Client: My target is a zinc-binding domain-containing protein from Sphingomonadaceae, and the site spans strands, helices and loops.

Target sequence: MRYADGLRIPTRLFEAAAWHYPIKVTCACGRSAVFDPHALWYLFERKGWDPTFAKAQGRFYCSECWRTKFRKLAPVKFETCREEPTVRLPMPDEREWKRAINRFRG

Starting nanobody: EVQLVESGGRLVRTGGSLRLSCAASGFTISNYIMGWFRQAPGKEREVVAAISASGGSSWHADFVKGRFTISRDNAKNTVYLQMNSLKPEDTAVYYCAAGEQVDPNFVIDDTYWGQGTQVTVSS

Backbone model:
Amino acid sequence: MRYADGLRIPTRLFEAAAWHYPIKVTCACGRSAVFDPHALWYLFERKGWDPTFAKAQGRFYCSECWRTKFRKLAPVKFETCREEPTVRLPMPDEREWKRAINRFRG
Amino acid sequence: EVQLVESGGRLVRTGGSLRLSCAASGFTISNYIMGWFRQAPGKEREVVAAISASGGSSWHADFVKGRFTISRDNAKNTVYLQMNSLKPEDTAVYYCAAGEQVDPNFVIDDTYWGQGTQVTVSS
Repeated sequence: MRYADGLRIPTRLFEAAAWHYPIKVTCACGRSAVFDPHALWYLFERKGWDPTFAKAQGRFYCSECWRTKFRKLAPVKFETCREEPTVRLPMPDEREWKRAINRFRG
Repeated sequence: EVQLVESGGRLVRTGGSLRLSCAASGFTISNYIMGWFRQAPGKEREVVAAISASGGSSWHADFVKGRFTISRDNAKNTVYLQMNSLKPEDTAVYYCAAGEQVDPNFVIDDTYWGQGTQVTVSS
């Protein structure tokens, strides 16, 4: 968690989920998606991937740019937002999320 | 464990046809964009075709358009490449790959690769 100008700024997926910040992923072509932060946290937990925003950004690529340009281009933005999530992914169940919160408070 | 196993590659004459199969185990392909890639000796691996997780959209490289068709059968956990009107320049090792589609616009770069299947097209 980083603090700037009196604001809490999540830098990891768990922080975004704990503070209820949706995550917007944006390609250079302008295509974007808004993810539920709990679902993204759960995905990365199941994969065992580094959940920092800096590393998480590199785990995505735009499917249209791949199809039209034959290149796996990472998104240009991976940031918290206040928009309603539009992407459906598997959610952690209550026990899994409670365990994650307990480890954080720990 | 996650595995992709390609099969069906063999020697064929110019103008001939082949169907490649890629069987997945250790995961279900229903949530994955599936693709076929190829690599000829001394060349870079290049994408041949891709198909969405739903199977509702597919894409083919210009050099195979009209000749090759990607398809999937989620019930058999298998993806196919139908190759028609084969040319000597189609000679390569063909690889199947899977990427988890997490949104219509985005795929997770957790690509799994098979060992490849050799396709050789003789004149």

Consultant: All structures and binding effects here come from computation rather than measurement. Numbering is sequential along each chain, with no antibody scheme. Substitutions are always in the nanobody, and they join the parent sequence only when a variant improves on it.

Client: The start has no reliable pose to give contacts. Phenylalanine in place of both Tyr32 in CDR1 and Ile108 in CDR3: good idea or bad?

Consultant: Bad; predicted binding drops. This variant has no reliable pose either, so contacts cannot explain why.

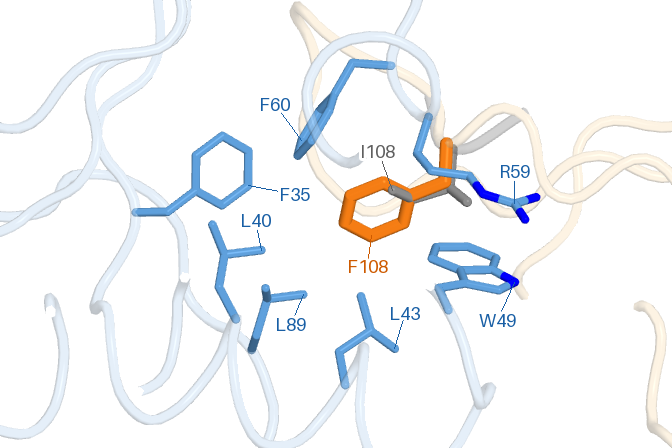
Phenylalanine replacing Ile108 near target Leu43, Trp49 and Phe60, with the old side chain gray, the new orange and target residues blue. Dashes in these pictures mark polar contacts in a single prediction; the text goes by what most predictions agree on, which may be fewer bonds.

Client: Does threonine in place of Ser58 in CDR2, with arginine in place of Asp109 in CDR3, improve binding?

Consultant: Yes, predicted binding improves, and this becomes the parent sequence. A credible pose appears, with Arg109 lying against target Arg59 and Tyr61 and hydrogen-bonding backbone to backbone with that arginine. Thr58 makes no steady contact, but neither substitution can be credited alone.

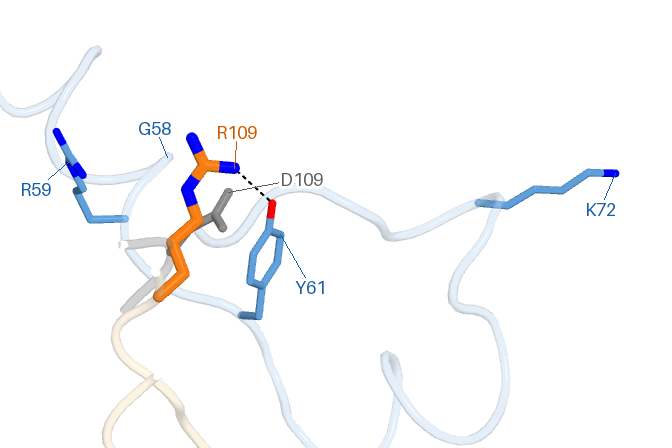
Arginine replacing Asp109 near target Arg59, Tyr61 and Lys72.

Client: In CDR3, Phe106 nestles against target strand residues including Val25 and Ala33, Ile108 meets target Leu43, Trp49 and Phe60, and Asp110 grazes target Trp49. Would threonine, arginine and asparagine, respectively, improve our hit?

Consultant: No, a large predicted setback, with no dependable pose. Losing an aromatic ring and putting charge into a hydrophobic patch are plausible causes.

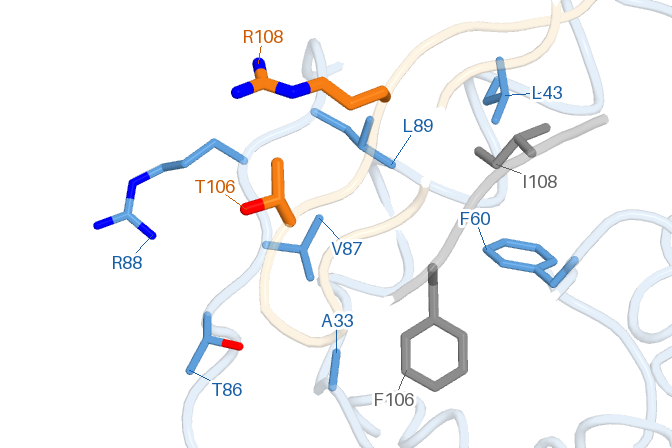
Threonine replacing Phe106 and arginine replacing Ile108, overlaid on the parent's pose near target Ala33, Leu43 and Phe60.

Client: CDR2's Ala50 and Ser52 touch target Trp66, and CDR3's Thr111 hydrogen-bonds through its backbone to target Lys47. True or false: lysine, proline and asparagine, respectively, strengthen binding.

Consultant: False; modelled binding gets far weaker and the pose becomes uncertain. Lysine may crowd the tryptophan, and proline may distort the loop.

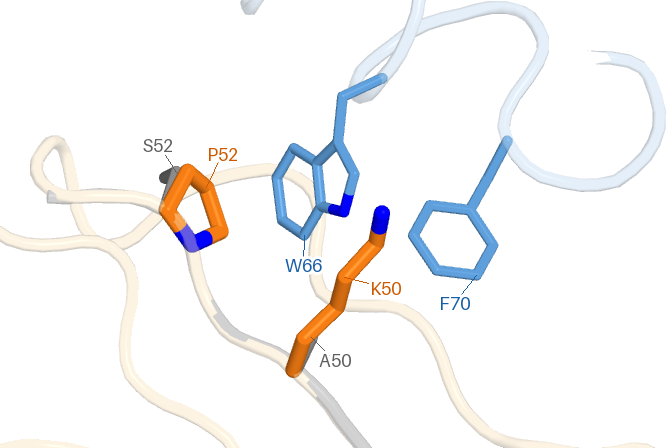
Lysine replacing Ala50 and proline replacing Ser52, overlaid on the parent's pose near target Trp66 and Phe70.

Client: In CDR3, Gly99 has no steady partner, Gln101 hydrogen-bonds to target Ser63, and Arg109 meets target Arg59 and Tyr61. Aspartate, glutamate and aspartate in their places: good idea or bad?

Consultant: Good; predicted affinity rises sharply, making this the parent sequence. Asp99 and the restored Asp109 form salt bridges with target Lys72, and Asp99 hydrogen-bonds to target Tyr61. Glu101 keeps the serine bond and adds a salt bridge to target Arg67. The backbone bond at 109 survives, so it needs no arginine. Together, the acids probably complement this basic surface.

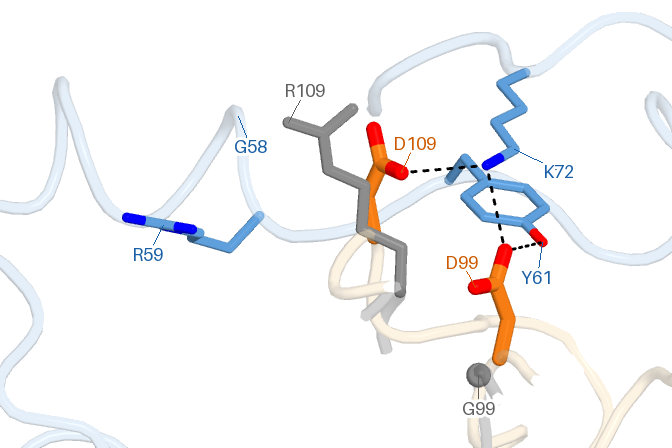
Aspartates replacing Arg109 and Gly99 near target Arg59, Tyr61 and Lys72.

Client: CDR3's Val107 pairs backbones with target Tyr61, while Ile108 touches target Leu43 and Trp49. Does tryptophan in place of Val107, with valine in place of Ile108, improve binding?

Consultant: No, predicted binding declines steeply. Trp107 reaches target Trp66 and Val108 target Phe60, but nanobody residues 101 to 103 lose contacts. The bulky ring may displace the loop.

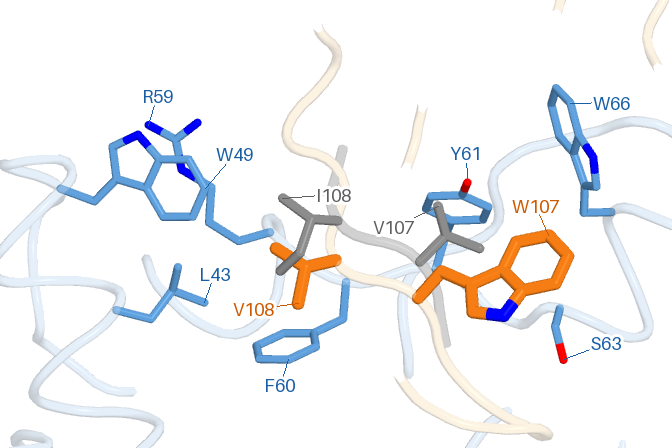
Tryptophan replacing Val107 and valine replacing Ile108 near target Trp49, Tyr61 and Trp66.

Client: CDR3's Pro104 skims target Ser63 and Arg67; Asp110 now forms a salt bridge with target Lys47. Would leucine and threonine, respectively, improve our hit?

Consultant: No, a major computed setback. Leu104's backbone bonds to target Ser63, but Thr110 loses the salt bridge. Both the charge and proline's rigidity may matter.

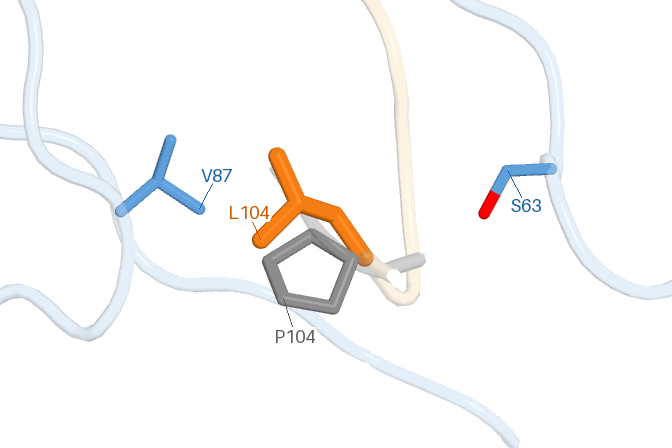
Leucine replacing Pro104 near target Ser63 and Val87.

Client: CDR3's Asp103 touches target Ala33 and Val87, and Phe106 occupies its pocket among the strands. True or false: asparagine and glutamine, respectively, strengthen binding.

Consultant: False; expected binding is much weaker. Asn103 retains only target Val87, and Gln106 only target Val25 and Ala33. A polar amide probably fills the pocket poorly.

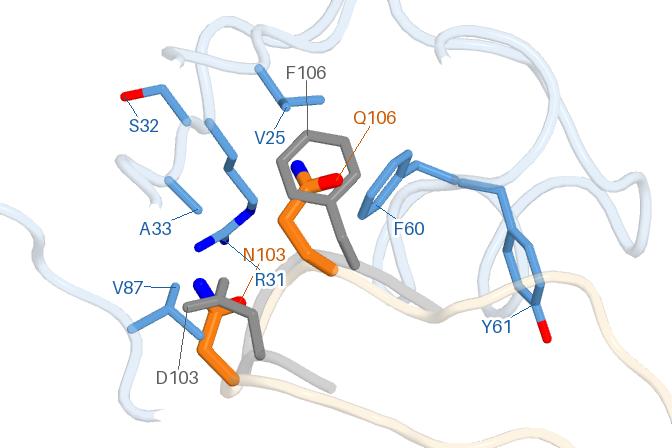
Glutamine replacing Phe106 and asparagine replacing Asp103 near target Val25, Ala33 and Val87.

Client: In CDR3, Asn105 hydrogen-bonds to target Ser32 and Ser63, and Tyr112 brushes target Lys47. Methionine and glutamate, respectively: good idea or bad?

Consultant: Bad; predicted binding drops. Met105 keeps the backbone bonds to target Ser63 but loses the bond to target Ser32, which may contribute. Glu112 finds no steady partner.

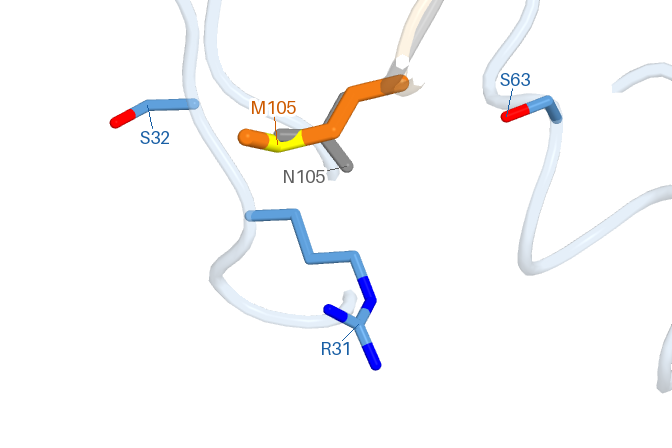
Methionine replacing Asn105 near target Arg31, Ser32 and Ser63.

Client: Does binding improve with tryptophan in place of pocket-filling Phe106, and glutamate in place of Val107, which rests on target Tyr61 and Ser63?

Consultant: No, computed binding declines greatly. Glu107 gains a hydrogen bond to target Ser63's backbone, but Trp106 loses target Arg31, Ser32 and Ala33. The larger ring may fit awkwardly.

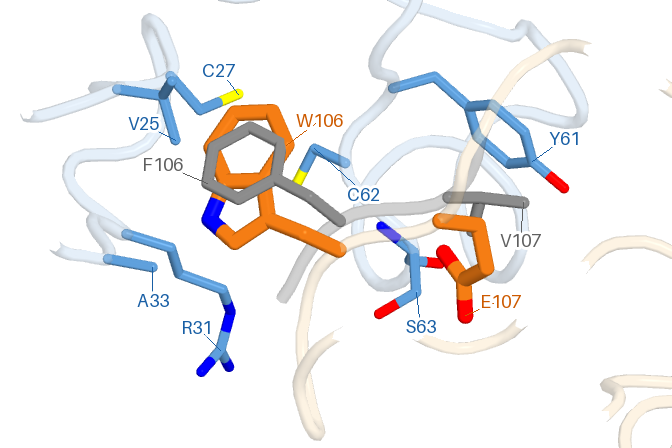
Tryptophan replacing Phe106 and glutamate replacing Val107 near target Val25, Tyr61 and Ser63.

Client: CDR2's Ser57 touches target Arg67, Asp103 meets target Ala33 and Val87, and Phe106 fills the pocket. Would methionine, tyrosine and leucine, respectively, improve our hit?

Consultant: No, a large predicted setback. Met57 shifts to target Phe70, Tyr103 only grazes target Ser63, and Leu106 loses partners including target Phe60 and Tyr61. Hydrophobicity alone seems insufficient in the pocket.

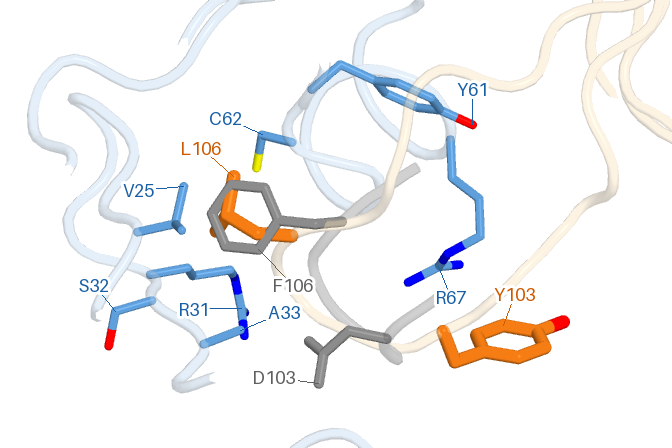
Leucine replacing Phe106 and tyrosine replacing Asp103 near target Val25, Ala33 and Tyr61.

Client: CDR2's Ile51 skims target Trp66, while Asp110 pairs with target Lys47 and Tyr112 brushes it. True or false: leucine, glycine and lysine, respectively, strengthen binding.

Consultant: False; modelled binding gets far weaker. Leu51 has no steady contact, the salt bridge disappears, and Lys112 sits near target Lys47, probably turning attraction into repulsion.

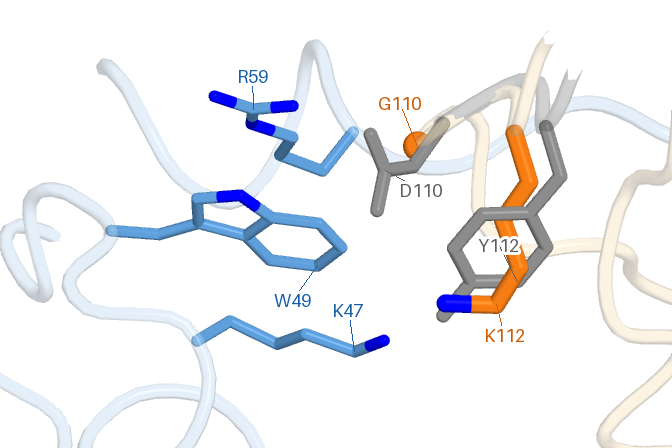
Glycine replacing Asp110 and lysine replacing Tyr112 near target Lys47 and Trp49.

Client: CDR3's Val102 touches target Phe35 and Leu89, Phe106 the pocket, and Ile108 target Leu43 and Trp49. Tyrosine, leucine and valine, respectively: good idea or bad?

Consultant: Bad; predicted binding drops sharply. Val108 keeps its partners and adds target Phe60, but Tyr102 loses its own and Leu106 reaches less of the pocket. Poorer hydrophobic fit is the likely cost.

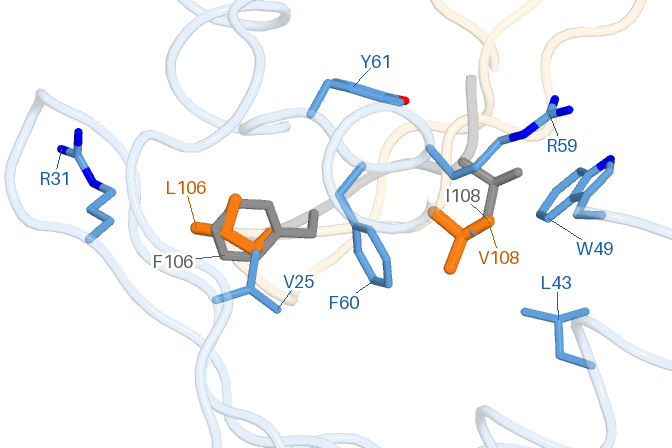
Leucine replacing Phe106 and valine replacing Ile108 near target Val25, Leu43 and Phe60.

Client: In CDR2, Ile51 grazes target Trp66 and Trp59 leans on target Phe70. Do leucine and arginine, respectively, improve binding?

Consultant: No, predicted binding is on a par, so the parent sequence stays. Leu51 makes no steady contact, while Arg59 keeps target Phe70 and hydrogen-bonds to target Thr68's backbone, perhaps offsetting the lost ring.

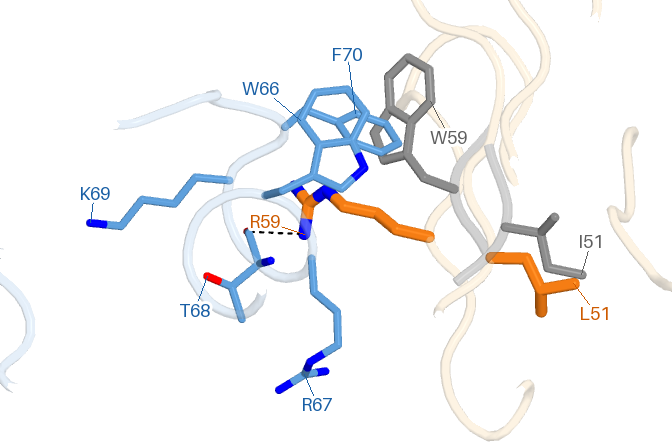
Arginine replacing Trp59 and leucine replacing Ile51 near target Trp66, Thr68 and Phe70.

Client: Ile51 and Ser52 lightly touch target Trp66, and Asn105 bonds to target Ser32 and Ser63. Would glutamate, glycine and glutamine, respectively, improve our hit?

Consultant: No, a major modelled setback. Gln105 preserves asparagine's contacts, but nanobody residues 50 to 52 lose target Trp66. CDR2 may be destabilized, though the contacts leave the cause unclear.

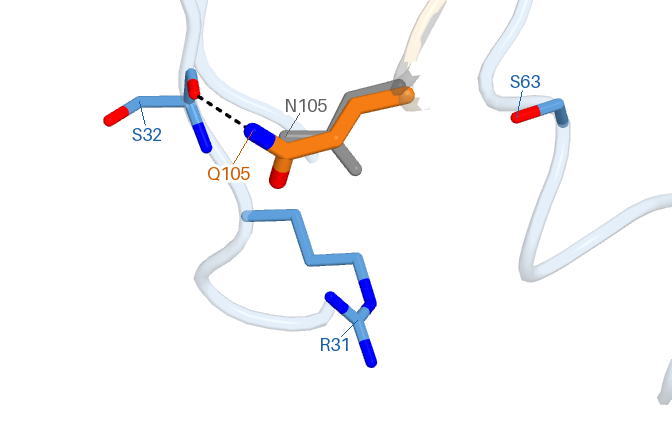
Glutamine replacing Asn105 near target Arg31, Ser32 and Ser63.

Client: Asp99 engages target Tyr61 and Lys72, and Phe106 sits in the pocket. True or false: tyrosine and lysine, respectively, strengthen binding.

Consultant: False; expected binding is far weaker, with no trustworthy pose. Removing a salt bridge and burying a charge could both hurt.

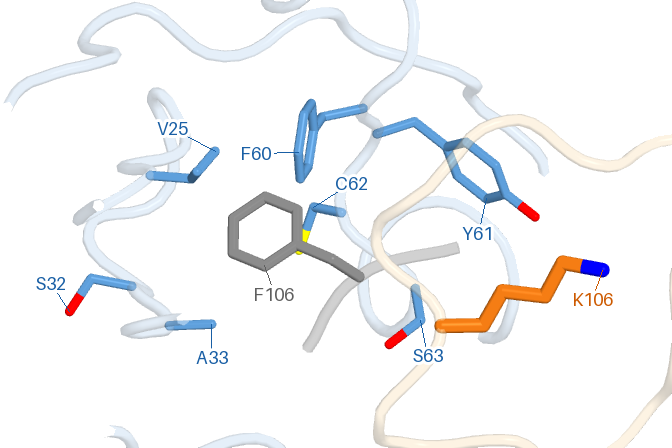
Lysine replacing Phe106 near target Val25, Phe60 and Tyr61.

Client: Trp59 touches target Phe70, Asp110 pairs with target Lys47, and Tyr112 skims that lysine. Tyrosine in place of the first two and proline in place of Tyr112: good idea or bad?

Consultant: Bad; computed binding drops steeply. Tyr59 touches target Arg67 and Phe70, and Pro112 has no steady partner. Tyr110 lies against target Lys47 and Trp49, but that packing probably cannot replace the salt bridge.

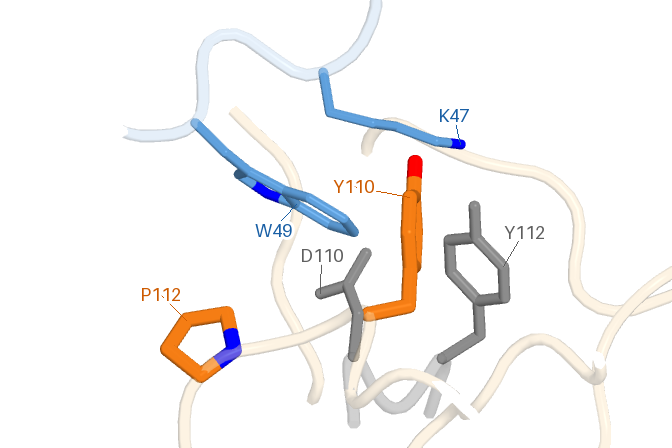
Tyrosine replacing Asp110 and proline replacing Tyr112 near target Lys47 and Trp49.

Client: Glu101 engages target Ser63 and Arg67, and Asn105 target Arg31, Ser32 and Ser63. Do glycine and tyrosine, respectively, improve binding?

Consultant: No, predicted binding declines greatly, and no clear pose remains. Glycine cannot make the salt bridge, and tyrosine may be too bulky.

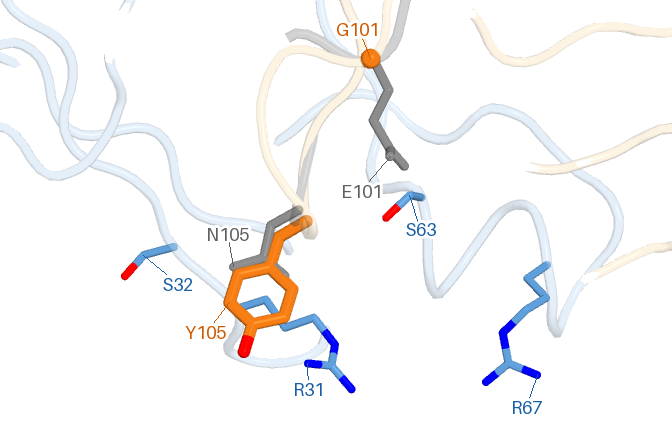
Tyrosine replacing Asn105 and glycine replacing Glu101 near target Ser32, Ser63 and Arg67.

Client: Which variant comes out best?

Consultant: The one with threonine in place of Ser58, aspartate in place of Gly99 and glutamate in place of Gln101. It is predicted to bind far better than the start, with a confidently modelled interface.

Its sequence: EVQLVESGGRLVRTGGSLRLSCAASGFTISNYIMGWFRQAPGKEREVVAAISASGGSTWHADFVKGRFTISRDNAKNTVYLQMNSLKPEDTAVYYCAADEEVDPNFVIDDTYWGQGTQVTVSS

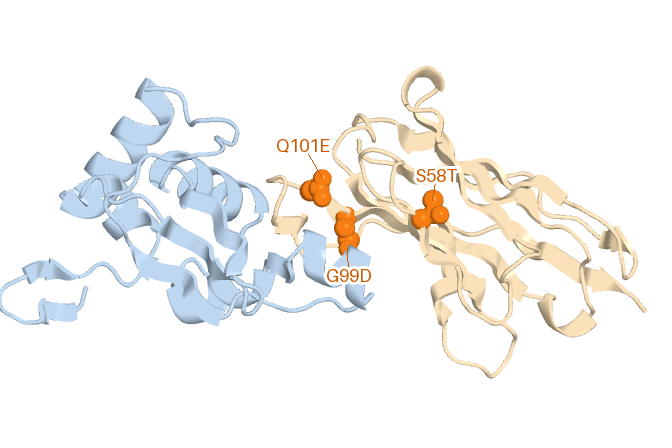
The whole final complex, with the target pale blue, the nanobody pale orange and side chains differing from the start as orange spheres.

Client: What does this target want from a binder?

Consultant: The predictions favor an interface carried by CDR3, although substitutions always come in groups here, so individual preferences are inferences. Phenylalanine at 106 suits the strand pocket; every variant replacing it fares far worse, even with leucine or tryptophan. Val102 and Ile108 cover hydrophobic patches, Asn105 supplies a compact hydrogen-bonding amide, and the backbones of 105, 107 and 109 pair with the target's.

Around that core, they favor acids: at 99 and 109 for target Lys72, at 101 for target Arg67, and at 110 for target Lys47. Nanobody Ile33 and Ala50 offer small or aliphatic contacts to target Trp66, while position 59 appears to tolerate arginine. They disfavor charge at 50, 106 or 108, extra bulk at 102 or 107, and losing those acids, even when new contacts appear elsewhere.